The target is tissue inhibitor of metalloproteinase from Drosophila melanogaster.

Target sequence: CSCMPSHPQTHFAQADYVVQLRVLRKSDTIEPGRTTYKVHIKRTYKATSEARRMLRDGRLSTPQDDAMCGINLDLGKVYIVAGRMPTLNICSYYKEYTRMTITERHGFSGGYAKATNCTVTPCFGERCFKGRNYADTCKWSPFGKCETNYSACMPHKVQTVNGVISRCRWRRTQLYRKCMSNP

Starting nanobody, numbered sequentially along the chain: EVQLVESGGGVVQPGRSLRLSCAASGFTFSDYGMHWVRQAPGKGLEWIGNISHGGNKNYNPSLKSLVTISRDDSTNTLYLQMNSLRAEDTAIYYCARDARSYSDGSGGYELDYWGKGTLVTVSS

The predicted pose of the binder on its target:
């Protein structure tokens, strides 16, 4: 199983559901080859109609086998999960709530939804970063902790000689600026 | 104490292949994802790829056809196979440990321990 890294905002955009949940118990015997987690959904931030049915049932399944992208959730812990139907796997976003930054918490609860028409493109070296820039994208290093932990690629209105245009940029909050000044 | 020691670097002719090794100690190697990163003279860092604790591999798309990452958990060793080497592949090659828990799909990579690197020079 292979998953390229994604910015949290990308996980939000691609997810069929985004929830805050507590993990209650797990079972390996309900469905062959799968682990089923029984969860308490504390908040639903985003869900398709199909995902809402699964969330009301309070059961999330994942492959048992690491080679099939299975994951492990710790019992009793509270997570933010951004997943796709029907399977929760290592390509999903799942992070224990206490380990998230305030920026990530606000992002998943609604902030990332405001990043309409802005995409985050992974860049893995200087050649990519020095290449062509596009108005609707932000380049992201998966190792760039400040963009990952403290920012989102958001639309920004820019005055040009040809009028006002929208350009996607990393939001520059105080936390982001502090991170950038103390690398 | 976590230690990562790269080896296998040296001078090679263009078009040749080279395998680098990274010997790990001081932690449970099989529990962690591992990465290869390189730095050409006067350039910034360039990610080559990773291999998860479960053996899943991801590669920088611009290098995917030229490299293969593998691991041997019984010897605590990470490998990088590089083929068809060119002058632009001259760099210091580092191995690094991914700090992310395998139970935490948080989106980015965080490399907490690095080796000292091994120099590969591709020159005729």
């Amino acid at each position: 199983c292979s998953c390229m890294p994604s910015h949290p905002q990308t996980h939000f955009a691609q997810a069929d559901y985004v929830v805050q949940l507590r993990v209650l118990r797990k079972s390996d015997t309900i469905e062959p080859g799968r682990t089923t987690y029984k969860v308490h959904i504390k908040r639903t931030y985003k869900a398709t109609s199909e995902a809402r049915r699964m969330l009301r049932d309070g059961r999330l399944s994942t492959p048992q086998d690491d080679a099939m992208c299975g994951i492990n959730l710790d019992l009793g812990k509270v997570y933010i999960v951004a997943g796709r139907m029907p399977t929760l796997n290592i390509c999903s976003y799942y992070k224990e709530y206490t380990r998230m930054t305030i920026t990530e918490r606000h992002g998943f609860s609604g902030g990332y939804a405001k990043a309409t028409n802005c995409t985050v493109t992974p860049c893995f070296g200087e050649r990519c970063f020095k290449g062509r820039n596009y108005a609707d994208t932000c380049k992201w290093s998966p190792f760039g902790k400040c963009e990952t932990n403290y920012s989102a690629c958001m639309p920004h209105k820019v005055q040009t000689v040809n009028g006002v245009i929208s350009r996607c940029r990393w939001r520059r909050t105080q936390l982001y600026r502090k991170c950038m000044s103390n690398p | 104490e976590v230690q990562l020691v790269e080896s296998g670097g040296g001078v090679v002719q263009p078009g040749r292949s080279l395998r680098l090794s990274c010997a790990a100690s001081g932690f449970t190697f099989s529990d962690y994802g591992m990465h290869w990163v390189r730095q050409a003279p006067g350039k910034g860092l360039e990610w080559i790829g990773n291999i998860s604790h479960g053996g899943n591999k991801n590669y920088n798309p611009s290098l995917k056809s030229l490299v293969t990452i593998s691991r041997d958990d019984s010897t605590n060793t990470l490998y990088l196979q590089m083929n068809s080497l060119r002058a632009e592949d001259t760099a210091i090659y580092y191995c690094a440990r991914d700090a992310r828990s395998y139970s935490d799909g948080s989106g980015g990579y965080e490399l907490d321990y690095w080796g000292k690197g091994t120099l590969v020079t591709v020159s005729s």

All structures and binding outcomes described here are computed, not measured.

What happens when the binder changes N to Y at position 58, Y to Q at position 102 and Y to F at position 109?

Prediction: Computed binding goes up, and this mutant replaces the starting design as the running best. In CDR2, Y58 trades hydrogen bonding to target C3 for broader packing along target S2, C3 and M4. In CDR3, position 102 loses its backbone hydrogen bond to target Y94, while F109 still rests against target P5, P142 and F143 but no longer hydrogen-bonds to P142. The added aromatic surface may help, though no single change can be credited.

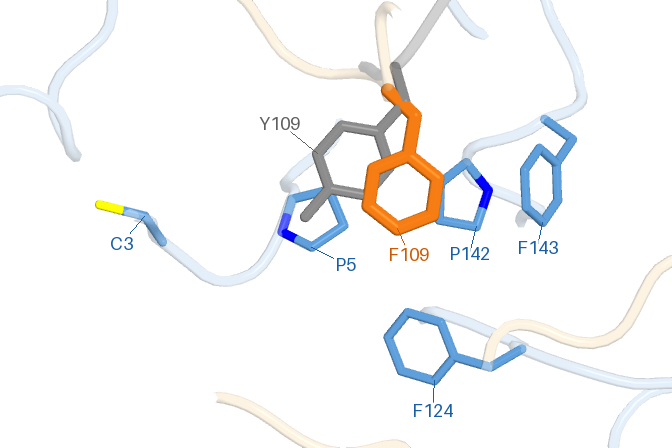
Y to F at position 109, with the old side chain gray, the new one orange, and target residues, including P5, P142 and F143, blue. Here and below, any dashes link polar atoms that lie close in one sampled model; the text goes by what most predictions agree on, which may be fewer bonds.

What about G to V at position 54, N to I at position 56 and D to H at position 98 together?

Prediction: Computed binding is about level with the running best, which stays. V54 grazes only target A67, where glycine also grazed C1. I56 loses its faint contact with both, and H98 newly brushes target C1. The added hydrophobic side chains apparently find little to cover.

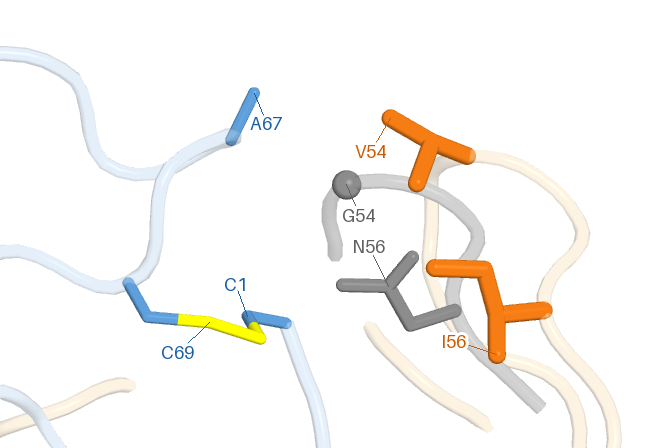
N to I at position 56 and G to V at position 54, with target C1, A67 and C69.

How does G to L at position 107 fare?

Prediction: This mutant comes out behind in the prediction and is dropped. Leucine lies against target P8, Y93 and K95, but glycine's backbone hydrogen bond to target S6 is gone, as is the salt bridge from binder K43 to target E126. The new packing may not repay those losses.

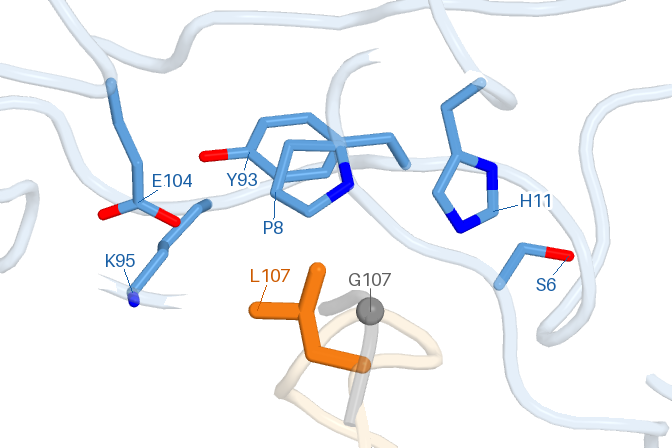
G to L at position 107, with target S6, P8, Y93 and K95.

What does G to F at position 108 do?

Prediction: It is predicted to impair binding, so glycine stays. Glycine only skims target S6, W140, P142 and T148, whereas the ring presses on P142 and T148. Neighbouring binder G107 loses its backbone bond to target S6, suggesting that bulk here displaces the loop.

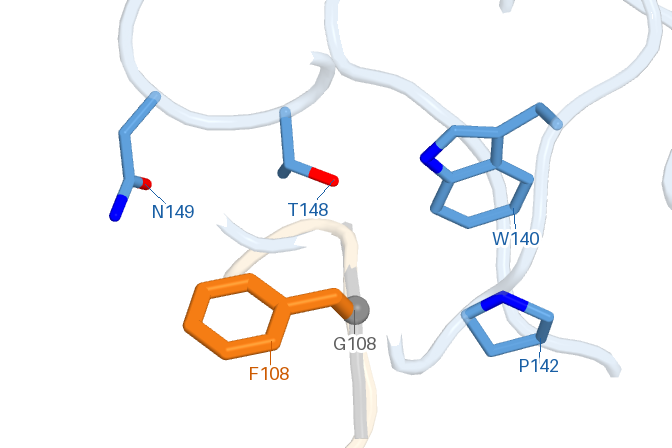
G to F at position 108, beside target W140, P142 and T148.

And N to W at position 56?

Prediction: Predicted affinity is about the same, and the running best stands. Tryptophan turns a glancing contact with target C1 into packing. Elsewhere, binder D104 gains a backbone hydrogen bond to target Y94 as binder G105 loses one, so gains and losses may cancel.

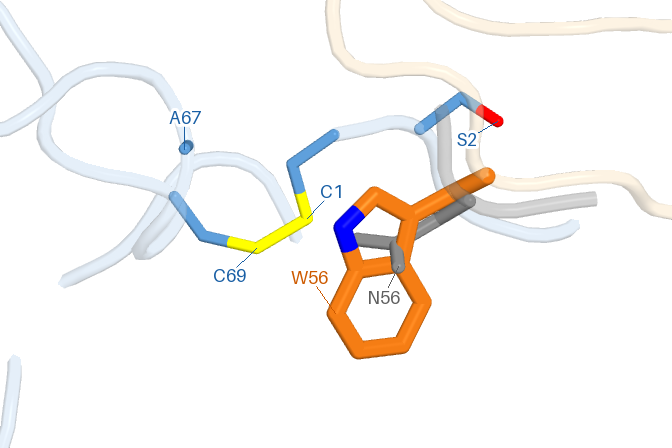
N to W at position 56, with target C1, S2, A67 and C69.

What follows from S to I at position 101?

Prediction: Computed binding goes down, and the change is discarded. Serine has no lasting target contact, and isoleucine hardly reaches target I90. Binder W47, H53 and D104 lose packing against target F143, D66 and K95, respectively, so the cost may be indirect, through the shape of CDR3.

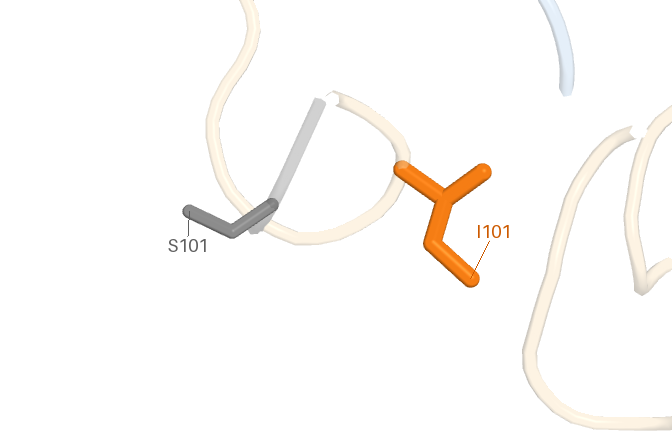
S to I at position 101, with the old binder overlaid on the new pose and no target residue near enough to draw.

How does F to S at position 109 compare?

Prediction: Predicted affinity is lower than for the running best, which keeps F109. The ring spans target P5, P142 and F143, while serine reaches only P5. A small polar side chain probably leaves this hydrophobic patch poorly covered.

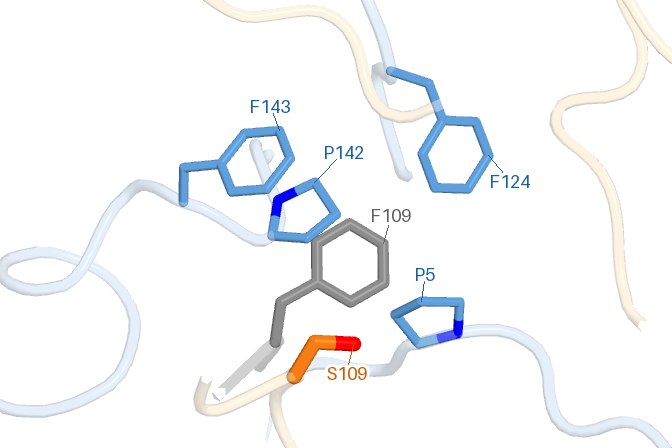
F to S at position 109, with target P5, F124, P142 and F143.

What is the effect of N to F at position 56?

Prediction: The mutant roughly ties in the prediction and is not kept. Where asparagine just brushes target C1 and A67, phenylalanine sits against target C1, D66, A67, M68, C69 and I90. However, the pose shifts and binder K43 loses its salt bridge to target E126, possibly offsetting the wider packing.

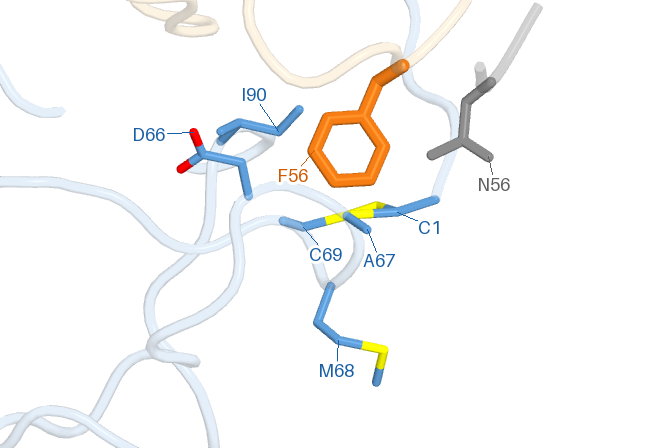
N to F at position 56, with target C1, D66 through C69, and I90.

What about F to V at position 109?

Prediction: The change is predicted to impair binding and is set aside. Like serine, valine holds on to target P5 but loses P142 and F143. Being hydrophobic seems insufficient here without the reach and flat face of a ring.

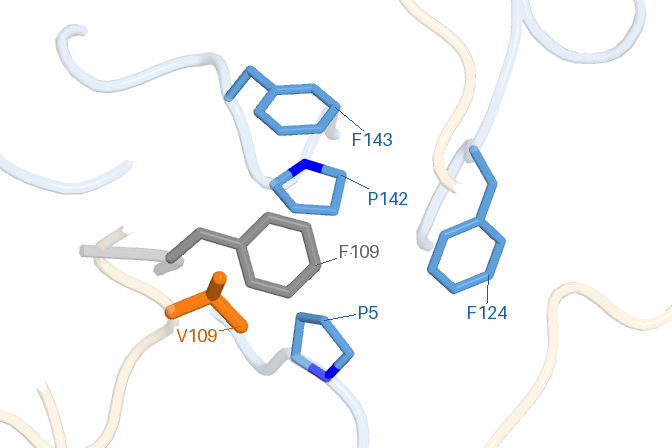
F to V at position 109, beside target P5, F124, P142 and F143.

How does the binder respond to S to V at position 106?

Prediction: It comes out behind in the prediction, so serine remains. Light contacts with target H11, Y93 and K95 give way to packing against K95, which binder D104 stops packing against. Valine may merely displace a neighbour while removing a hydroxyl suited to these polar surroundings.

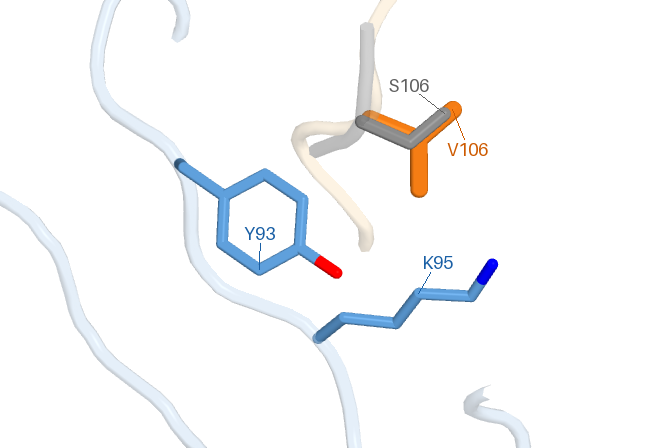
S to V at position 106, with target Y93 and K95.

What happens with G to M at position 108?

Prediction: Computed binding goes down, leaving the running best unchanged. Methionine replaces glycine's faint contacts with packing against target P8, W140 and T148. As with phenylalanine here, binder K43 loses its salt bridge to target E126 and binder H53 its hydrogen bond to target D66. Both results suggest that a large side chain disturbs how the binder sits.

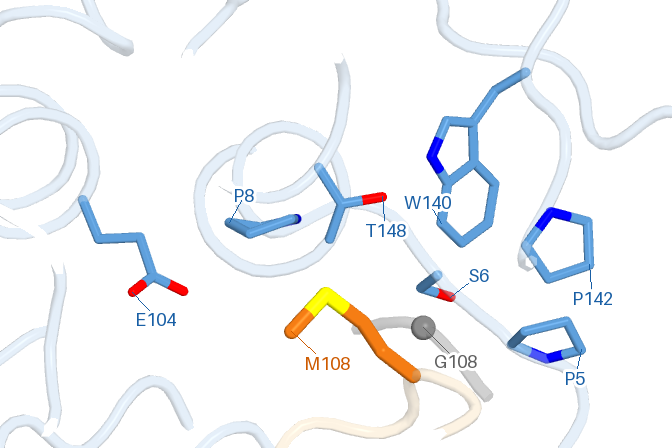
G to M at position 108, with target P8, W140, P142 and T148.

And I to S at position 51?

Prediction: Predicted affinity is probably lower, and isoleucine is retained. Its slight contact with target S2 disappears, and binder K43 parts from target E126. So small a local loss explains little, though isoleucine may support CDR2 from within.

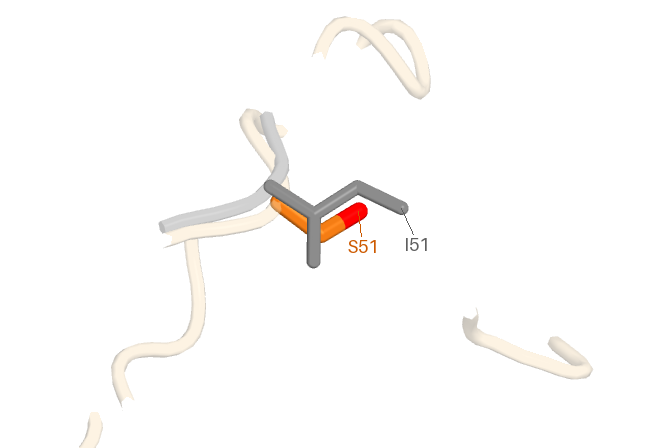
I to S at position 51, with the old binder superimposed on the new pose and no target residue within drawing range.

What does S to G at position 52 do?

Prediction: This mutant comes out ahead in the prediction and becomes the running best. Serine hydrogen-bonds to the backbone of target C1 and rests against C1 and S2, whereas glycine bonds to S2 through its own backbone. Binder N56 and F109 gain hydrogen bonds to target S2 and P142, respectively, although binder G107 loses its bond to target S6. Removing the side chain may let CDR2 fit the target's N-terminus more closely.

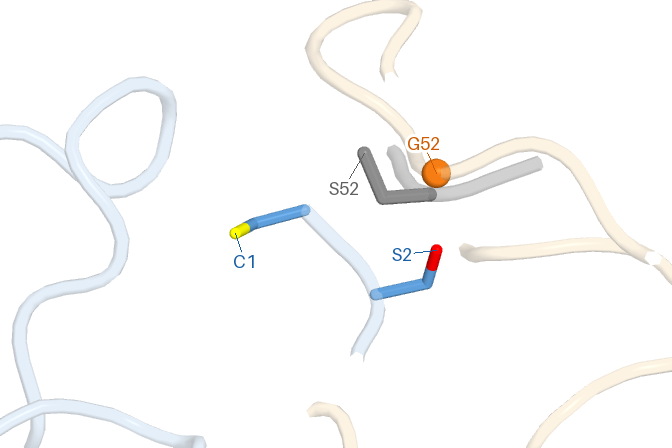
S to G at position 52, with target C1 and S2.

How does G to I at position 107 fare?

Prediction: It is predicted to improve binding and joins the running best. Glycine by now only skims target S6, P8, W140 and T148. Isoleucine restores the backbone hydrogen bond to S6 and nestles against target P8 and Y93. Leucine packed here without that bond, which may explain their opposite outcomes. But leucine was tested with serine at binder position 52, so side-chain shape is not the only difference.

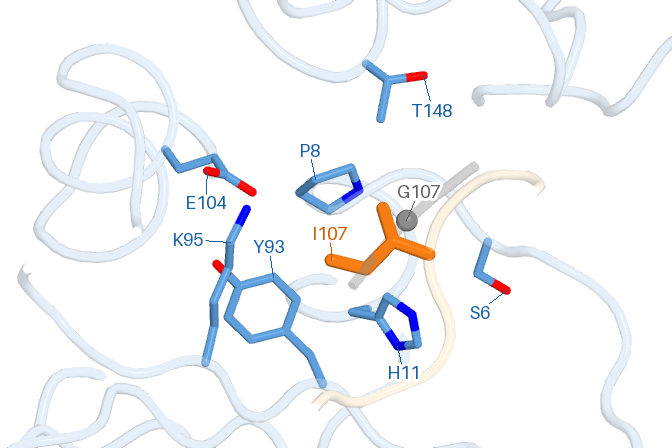
G to I at position 107, with target S6, P8, H11 and Y93.

What comes of I to Y at position 51?

Prediction: Computed binding hardly moves, and the running best stays. Tyrosine gives up isoleucine's marginal contact with target S2 and finds no steady partner on the target. Alongside the serine result, this hints that bulk here serves the binder's own structure.

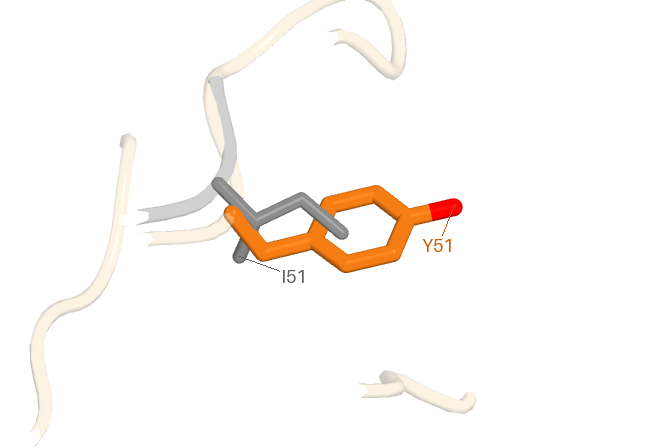
I to Y at position 51, with no target residue close enough to show.

Which design is best overall?

It carries S to G at position 52, N to Y at position 58, Y to Q at position 102, G to I at position 107 and Y to F at position 109. It comes out far ahead of the start in the prediction, with a confidently modelled interface.

Final sequence: EVQLVESGGGVVQPGRSLRLSCAASGFTFSDYGMHWVRQAPGKGLEWIGNIGHGGNKYYNPSLKSLVTISRDDSTNTLYLQMNSLRAEDTAIYYCARDARSQSDGSIGFELDYWGKGTLVTVSS

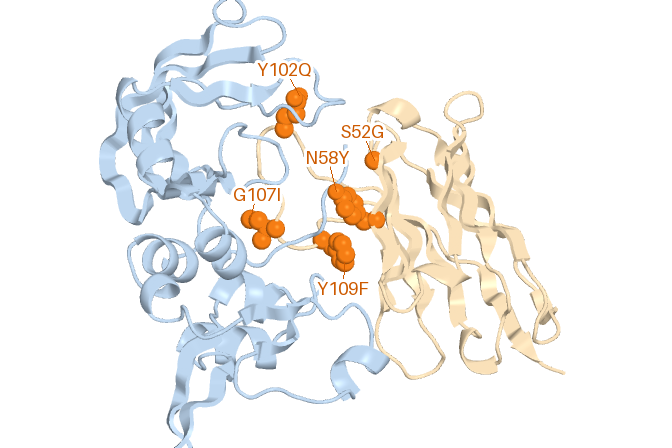
The whole final complex, with the target pale blue, the binder pale orange and side chains that differ from the start as orange spheres.

What does this target want from a binder?

The predictions favor an aromatic ring at binder position 109, covering target P5, F124, P142 and F143, with framework W47 sharing that hydrophobic surface. Along the target's N-terminus they favor glycine at binder position 52, accompanied by Y58, whose separate contribution is untested. With G52 present, they favor isoleucine at 107, which combines packing with a backbone bond to target S6.

Polar CDR3 residues complete the modelled interface. Binder Q102, D104 and G105 hydrogen-bond through their backbones to target Y94, D104 forms a salt bridge with target R99, and binder S106 bonds to target M4, H11, I90 and S92.

In the backgrounds tested, the predictions argue against shrinking binder F109, adding bulk at G108, placing leucine at 107, putting branched hydrophobic residues at S101 or S106, and probably shrinking I51. Larger side chains at 56 bring no computed gain. Added packing appears most useful when the surrounding hydrogen bonds and salt bridges survive.